# Designing a nanobody against a recombinase catalytic domain

The target is a resolvase/invertase-type recombinase catalytic domain-containing protein from Verrucomicrobiota.

Target sequence: MQAPNVIGYVRCSEAGDVIEQEGNEVDVLANVIVYFQQIAVLIGESFGLEHFHEAQIQGKSLTVVCIPLNNEVVGVILNSRARVNEIVTQMRVILNIS

Starting nanobody, numbered sequentially along its chain: QVQLQESGGGLVQPGGSLRLSCAASGDISSISRVGWYRQAPGHQRELVAVKRKDGITYYTESVKGRFTISRDNARKMVYLQMNSLKPEDTAVYYCNARNVSFSGDFLNFTDYWGQGTQVTVSS

Backbone model:
């Protein structure tokens, strides 16, 4: 069996409280996701982007994605082989349904 | 398949207390989280409290220190103790259970909702 492309998921309040998590490496992401969002906001403002849609950090084996959601932030940990755009698009659909 | 049924709502004076109960039709111990939402007239449904399967809780800021979520896995019950109630707490309260899973390339949510119970706080 092949390893899944979505490895972990975390959803935090703006204050950093973990509302929901599932999967692997999620404690690591939960500890830093609010700072990741804050940096992404500062970068977006510096370049006049208004509201950033997502931010990604890609490494050799993993990709970490930060997605803002109203007064919350969502983090996703993906396998490096993942089709990031497809997964993020699907997640945006699911998050609005919930 | 899980069915949820809330009870315990009613009319209460400001400063009063209510305890909401949510009965589940099946085992909820392995579900990623259980929680309570509320919806006031003219407002979107908002998250109130969460209890994760690992036991950690979350509360929205406006209810911290006043509300307490708990669960009894043996009886398949979820509770919301609401103290120091305010008129702003008036809403229909919904019990929710959500399971989060991964299926190949995708993240999946399975949500179960109760039908709601009215809480009215009037001066």
């Amino acid at each position: 069996m092949q390893a899944p492309n979505v490895i972990g998921y975390v959803r935090c309040s703006e204050a950093g409280d973990v509302i929901e998590q599932e999967g692997n490496e999620v404690d690591v992401l939960a500890n830093v996701i609010v700072y990741f969002q804050q940096i992404a906001v500062l970068i977006g403002e510096s370049f006049g982007l208004e509201h950033f849609h997502e931010a990604q950090i890609q490494g050799k084996s993993l990709t970490v994605v930060c997605i803002p959601l109203n007064n919350e932030v969502v983090g996703v940990i993906l396998n490096s082989r993942a089709r990031v755009n497809e997964i993020v698009t699907q997640m945006r659909v699911i998050l609005n349904i919930s | 398949q899980v069915q949820l049924q809330e009870s315990g709502g009613g009319l209460v004076q400001p400063g009063g207390s209510l305890r909401l109960s949510c009965a589940a039709s099946g085992d909820i111990s392995s579900i990623s989280r259980v929680g309570w939402y509320r919806q006031a007239p003219g407002h979107q449904r908002e998250l109130v409290a969460v209890k994760r399967k690992d036991g950690i809780t979350y509360y929205t800021e406006s209810v911290k220190g006043r509300f307490t979520i708990s669960r009894d896995n043996a009886r398949k019950m979820v509770y919301l103790q609401m103290n120091s109630l305010k008129p702003e707490d008036t809403a229909v309260y919904y019990c929710n259970a959500r399971n989060v899973s991964f299926s190949g390339d995708f993240l999946n949510f399975t949500d179960y909702w109760g039908q709601g119970t009215q809480v009215t706080v009037s001066s």

All structures and outcomes here come from computational prediction, and none is measured.

## 1. Lys53His

Problem: Is Lys53His bad news for predicted binding?

Solution: Yes, predicted binding suffers. The binder's Lys53, in CDR2, only grazes target Glu22, and with histidine the model cannot place the binder reliably. A long, positive side chain may suit this acidic spot better, though so light a contact explains little.

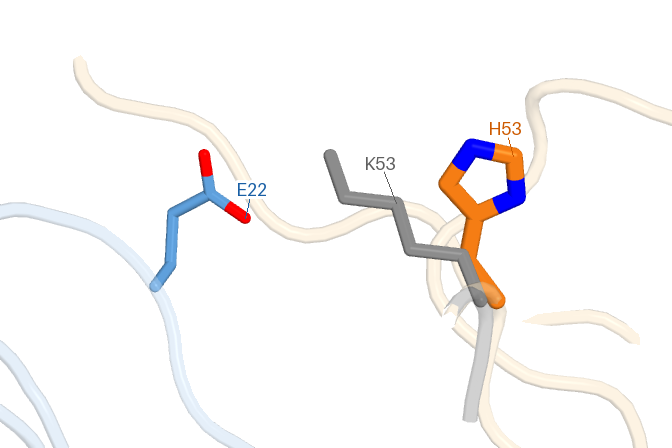
Lys53His beside target Glu22, with the old side chain gray, the new one orange and target residues blue. Only one of the repeated predictions is pictured each time, with dashes for its possible hydrogen bonds; the text counts only contacts that most of the models share.

## 2. Arg98Thr

Problem: What is the expected effect of Arg98Thr?

Solution: It is expected to diminish binding. The binder's Arg98, in CDR3, forms a salt bridge with target Glu20 and a hydrogen bond with target Ser98. The threonine variant has no dependable docking. Those bonds probably outweigh the cost of arginine lying near the target's like-charged Arg11.

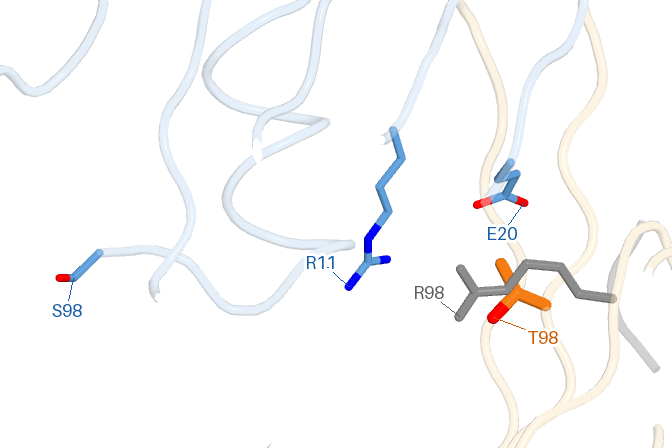
Arg98Thr with target Arg11, Glu20 and Ser98.

## 3. Val100His

Problem: How does predicted binding shift, if at all, with Val100His?

Solution: It shifts downward. Val100, in the binder's CDR3, rests against target Glu20 and Glu22, whereas histidine leaves the complex uncertain. Even glutamates offer nonpolar carbons to lean on, and a larger, polar ring may fit them poorly.

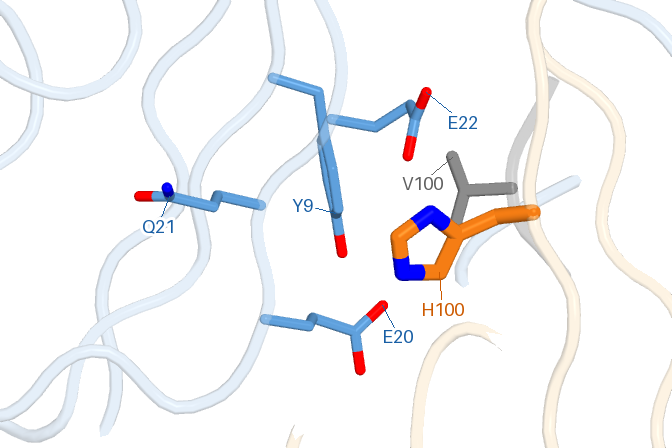
Val100His with target Tyr9, Glu20, Gln21 and Glu22.

## 4. Arg52Tyr

Problem: Is Arg52Tyr predicted to improve on the baseline, the best design so far?

Solution: No, it is a step backward. Arg52, in the binder's CDR2, lies against target Val18 and Gln21. With tyrosine, no trustworthy arrangement emerges. A broad, rigid ring may be hard to accommodate where arginine can bend.

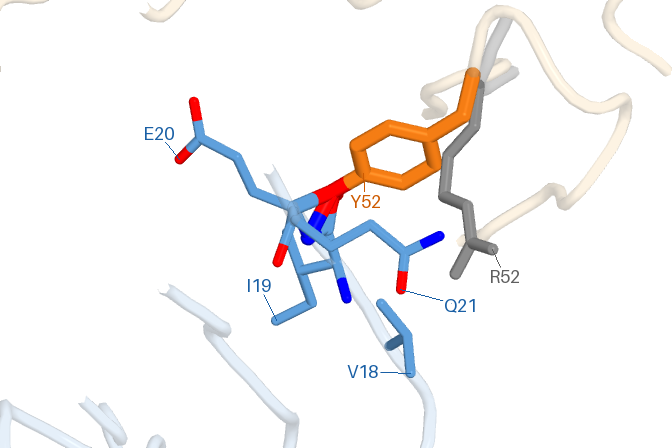
Arg52Tyr with target Val18, Ile19, Glu20 and Gln21.

## 5. Val50Tyr

Problem: Does Val50Tyr spell trouble for predicted binding?

Solution: Yes, predicted binding suffers badly. The binder's Val50, in CDR2, just brushes target Ile19, and the tyrosine variant cannot be docked with confidence. A light contact need not mean spare room, and the ring probably crowds this target strand. The starting design remains the baseline.

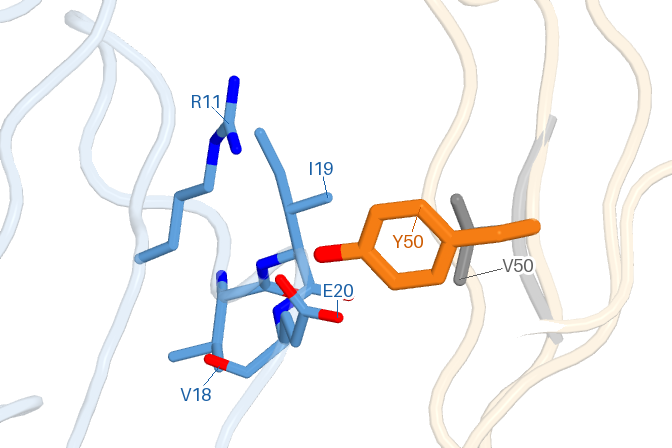
Val50Tyr laid onto the earlier design's pose, with target Arg11, Val18, Ile19 and Glu20.

## 6. Ser103Tyr

Problem: What should we expect from Ser103Tyr?

Solution: It is expected to enhance binding greatly, and it becomes the baseline. Ser103, in the binder's CDR3, has no consistent partner, while tyrosine lightly meets target Gln2 and Pro4.

Next door, binder Gly104 gains a backbone-to-backbone hydrogen bond with target Ala3. Binder Asp105 stops packing against target Asn5 but gains a hydrogen bond to the backbone of target Arg83. The benefit may come more from how the loop settles than from the ring's own contacts.

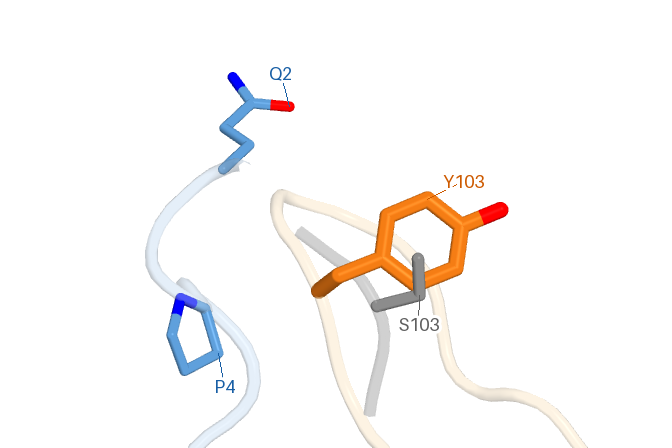
Ser103Tyr with target Gln2 and Pro4.

## 7. Asp105Leu

Problem: Which way, if any, does Asp105Leu move predicted binding?

Solution: It moves sharply downward. The binder's Asp105, in CDR3, hydrogen-bonds to target Asn5 and the backbone of Arg83, and packs against Arg83 and Ile87. Leucine, similar in size but nonpolar, only leans on target Pro4. Binder Gly104 also loses its backbone bonds to target Ala3 and Asn5, suggesting that aspartate anchors the loop.

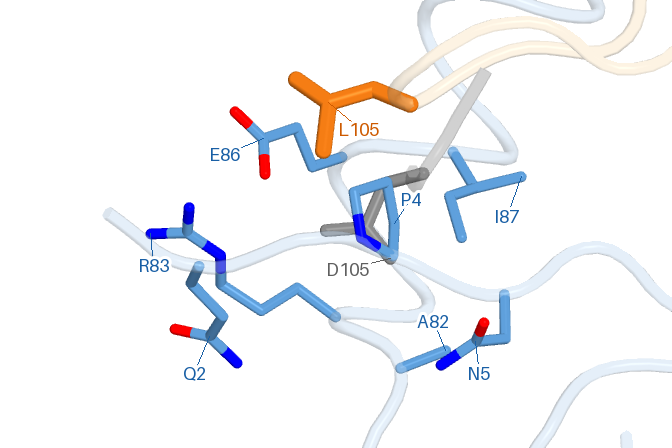
Asp105Leu with target Gln2, Pro4, Asn5, Ala82, Arg83, Glu86 and Ile87.

## 8. Tyr58Arg

Problem: Is the Tyr58Arg variant predicted to beat the baseline?

Solution: No, it falls behind. Tyr58, in the binder's CDR2, lies against target Asp17 and Ile19, while arginine only skims Asp17 and Val18. Despite new contacts elsewhere, two salt bridges vanish: binder Arg33 to target Glu20, and binder Lys64 to target Asp17. The flat ring seems more useful here than a charge opposite to Asp17.

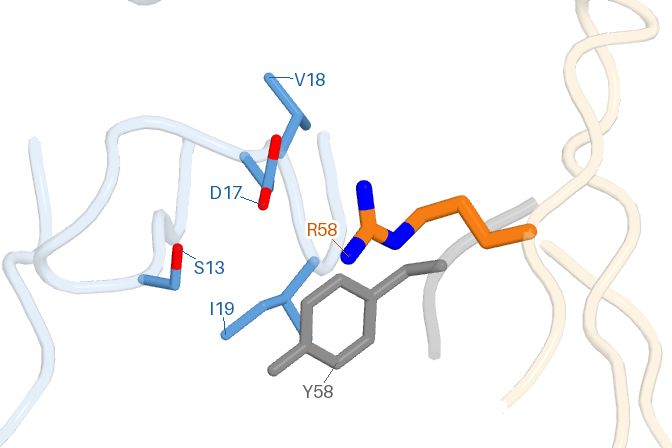
Tyr58Arg with target Ser13, Asp17, Val18 and Ile19.

## 9. Val100Ala

Problem: Is Val100Ala bad news for modelled binding?

Solution: Yes, modelled binding suffers heavily. In this baseline, binder Val100 sits against target Glu22, and trimming it to alanine leaves no reliable docking. Since histidine also fares worse, the position seems to need about valine's size and shape.

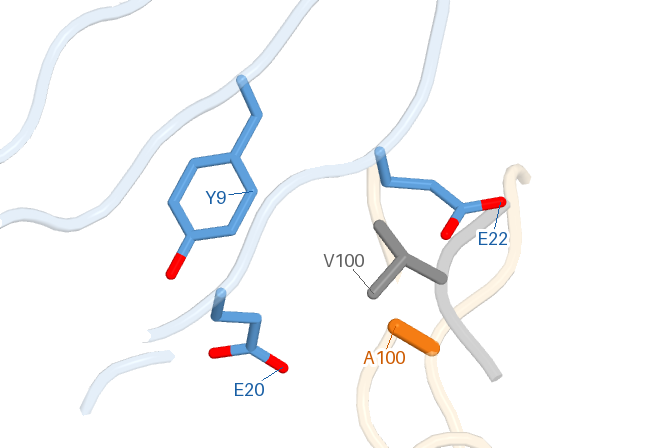
Val100Ala with target Tyr9, Glu20 and Glu22.

## 10. Phe109Lys

Problem: What effect is Phe109Lys expected to have?

Solution: Essentially none, so the baseline stays. Phe109, in the binder's CDR3, covers target Tyr9, Ile94 and Leu95, and lysine keeps only Ile94. Other contacts rearrange: binder Arg52, for example, gains a hydrogen bond to the backbone of target Val18, while binder Ser32 loses one to target Glu22. Such gains may offset the lost hydrophobic packing.

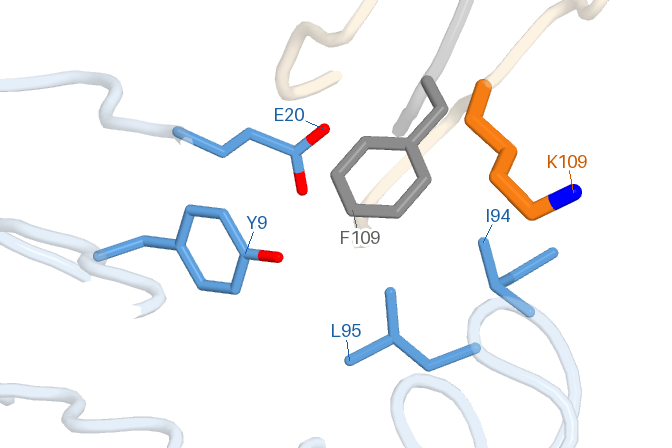
Phe109Lys with target Tyr9, Glu20, Ile94 and Leu95.

## 11. Leu107Ile

Problem: How does computed binding respond to Leu107Ile?

Solution: It shifts upward, and the mutation is carried forward. The binder's Leu107, in CDR3, packs against target Tyr9 and Met91, and its backbone hydrogen-bonds to target Gln90. Isoleucine keeps all this and adds target Val6 and Val76. Binder Val100 now also meets target Tyr9, and binder Phe109 meets target Met91. Branching closer to the backbone apparently fits this hydrophobic patch better.

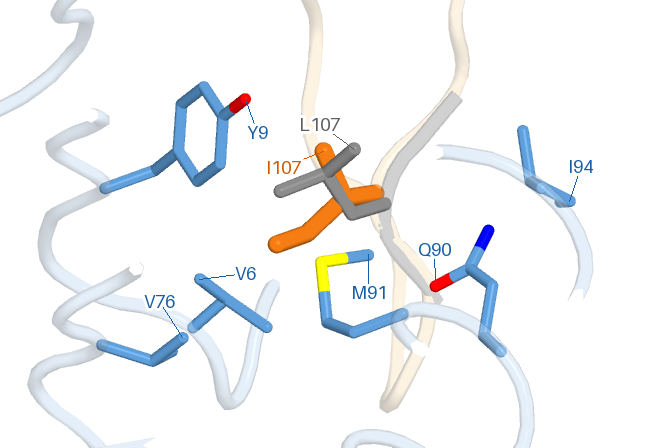
Leu107Ile with target Val6, Tyr9, Val76, Gln90, Met91 and Ile94.

## 12. Ser32Gly

Problem: Is Ser32Gly predicted to be an improvement?

Solution: No, it is roughly equal and is not kept. The binder's Ser32, in CDR1, hydrogen-bonds to target Glu22. Glycine has no lasting contact, and binder Lys53 loses a salt bridge to the same glutamate. Both bonds appear dispensable here, perhaps because water can replace them.

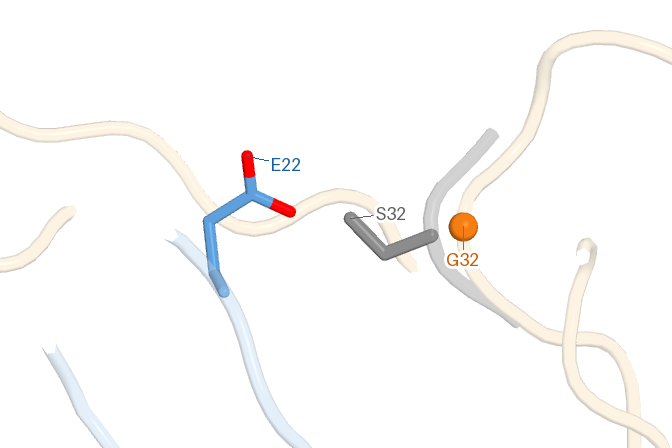
Ser32Gly with target Glu22.

## 13. Asp105Tyr

Problem: Does Asp105Tyr hurt predicted binding?

Solution: Yes, predicted binding drops. Binder Asp105 now has a salt bridge to target Arg83 as well as its hydrogen bonds. Tyrosine trades these for glancing contacts with target Val6, Arg83, Ile87 and Gln90, although binder Gly104 gains a backbone bond with target Val6. As with leucine, bulk seems a poor substitute for a short hydrogen-bond acceptor.

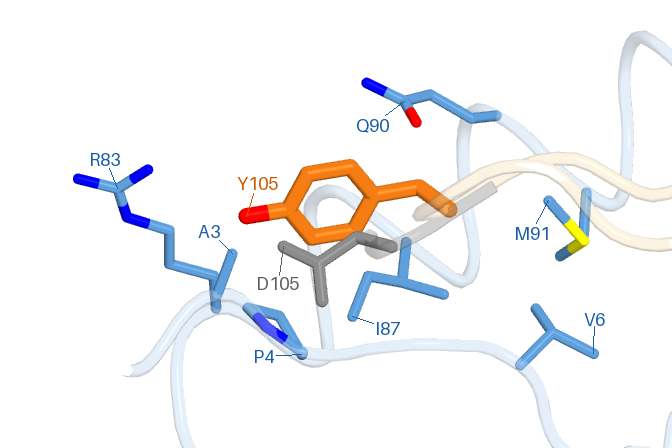
Asp105Tyr with target Ala3, Pro4, Val6, Arg83, Ile87, Gln90 and Met91.

## 14. Tyr103Arg

Problem: What is Tyr103Arg expected to do to binding?

Solution: It is expected to make little difference, and the baseline stands. At binder position 103, arginine brushes target Gln2 and Pro4 just as tyrosine does. This loose contact apparently does not require an aromatic ring.

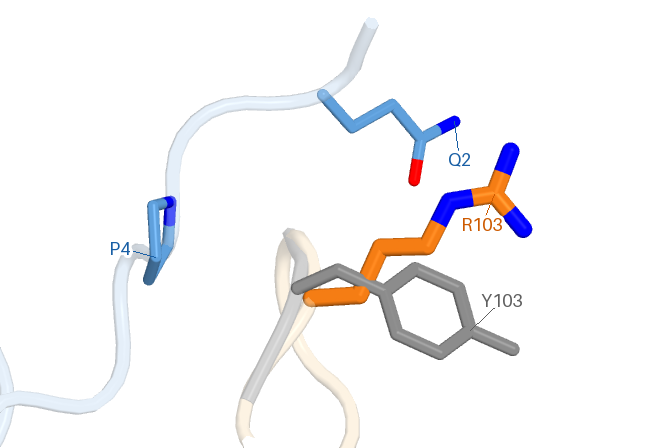
Tyr103Arg with target Gln2 and Pro4.

## 15. Tyr103Gln

Problem: Does predicted binding shift with Tyr103Gln?

Solution: It hardly shifts, so the binder keeps Tyr103. Glutamine makes the same light contacts and also grazes target Met1. Three different chemistries perform alike here, which suggests that their advantage over serine lies in reach or loop shape.

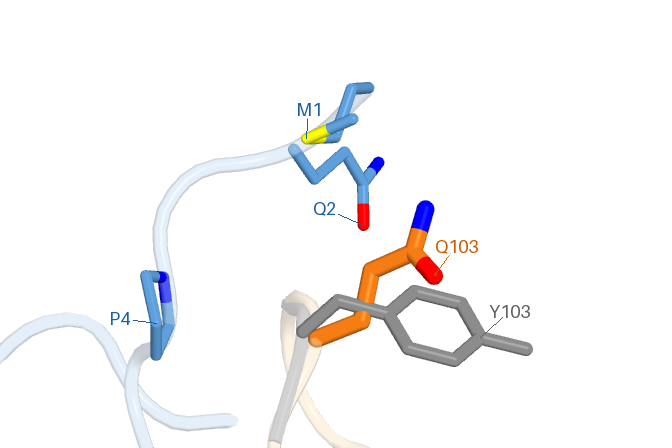
Tyr103Gln with target Met1, Gln2 and Pro4.

## 16. Arg52Asp

Problem: Is Arg52Asp predicted to outdo the baseline?

Solution: Yes, it is an improvement and becomes the baseline. Binder Arg52 packs against target Val18 and Gln21, while aspartate only just reaches Gln21. Binder Asp105 also loses its salt bridge to target Arg83, and binder Ile107 its contact with target Val76. These losses do not explain the gain. Given the tyrosine result, a shorter side chain may simply be easier to accommodate.

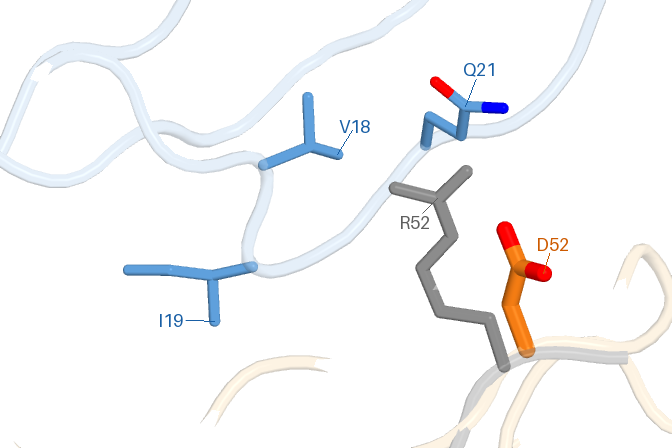
Arg52Asp with target Val18, Ile19 and Gln21.

## 17. Val50Gln

Problem: Is Val50Gln bad news for predicted binding?

Solution: Yes, predicted binding falls steeply, and the baseline stays. Glutamine replaces binder Val50's faint touch on target Ile19 with a hydrogen bond to that residue's backbone. Binder Arg33 bonds there too, and takes over from binder Arg98 in lying near the like-charged target Arg11. Binder Asp105 regains its salt bridge to target Arg83. Added bonds evidently guarantee nothing: like tyrosine, glutamine may be too large and polar here.

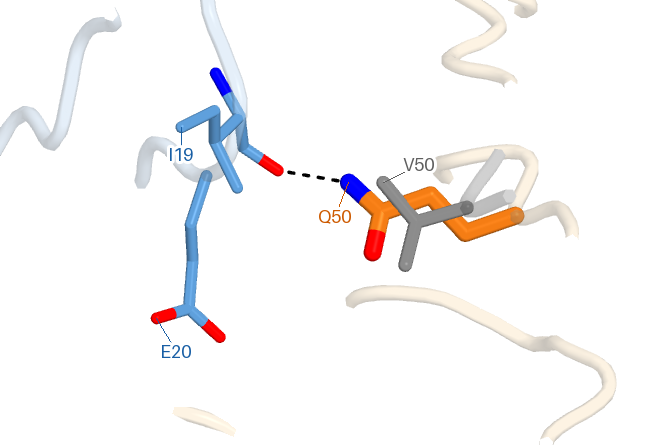
Val50Gln with target Ile19 and Glu20.

## What this target wants

The best design carries Ser103Tyr, Leu107Ile and Arg52Asp. It is predicted to bind far better than the starting nanobody, with a confidently modelled interface.

Final sequence: QVQLQESGGGLVQPGGSLRLSCAASGDISSISRVGWYRQAPGHQRELVAVKDKDGITYYTESVKGRFTISRDNARKMVYLQMNSLKPEDTAVYYCNARNVSFYGDFINFTDYWGQGTQVTVSS

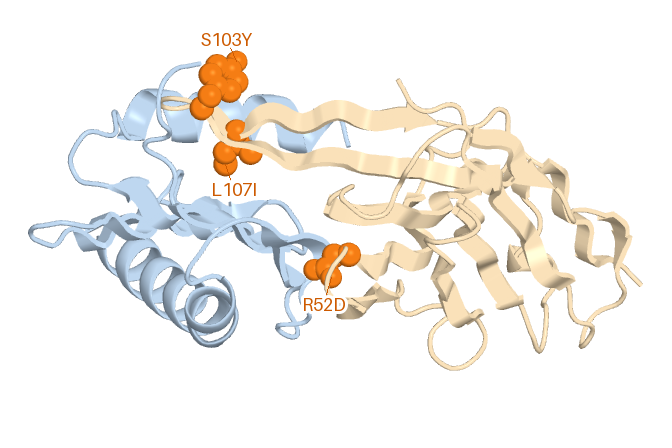
The final complex, with the target pale blue, the binder pale orange and side chains that differ from the start as orange spheres.

The predictions favor a CDR3 that combines hydrophobic packing with well-placed hydrogen bonds. Binder Ile107 fits against target Val6, Tyr9 and Met91, while Val100 rests on target Glu20 and Glu22. Binder Phe102 and Phe106 also pack against the target but are untested, and Phe109 tolerates lysine. Position 103 does best with something longer than serine, beside Gly104's backbone bonds to the target's N-terminal segment. Position 105 favors aspartate, which bonds to target Asn5 and the backbone of Arg83.

Along the target's stretch from Asp17 to Glu22, the predictions favor binder Arg98 for its salt bridge, Lys53 over histidine, the ring of Tyr58, a compact Val50 and a short Asp52. Binder Arg33 and Lys64 supply further, untested salt bridges to target Glu20 and Asp17, while Ser32's hydrogen bond appears optional.

The predictions argue against enlarging binder position 50, putting tyrosine at 52, resizing Val100, shortening Arg98, or trading Asp105 for a nonpolar or aromatic side chain.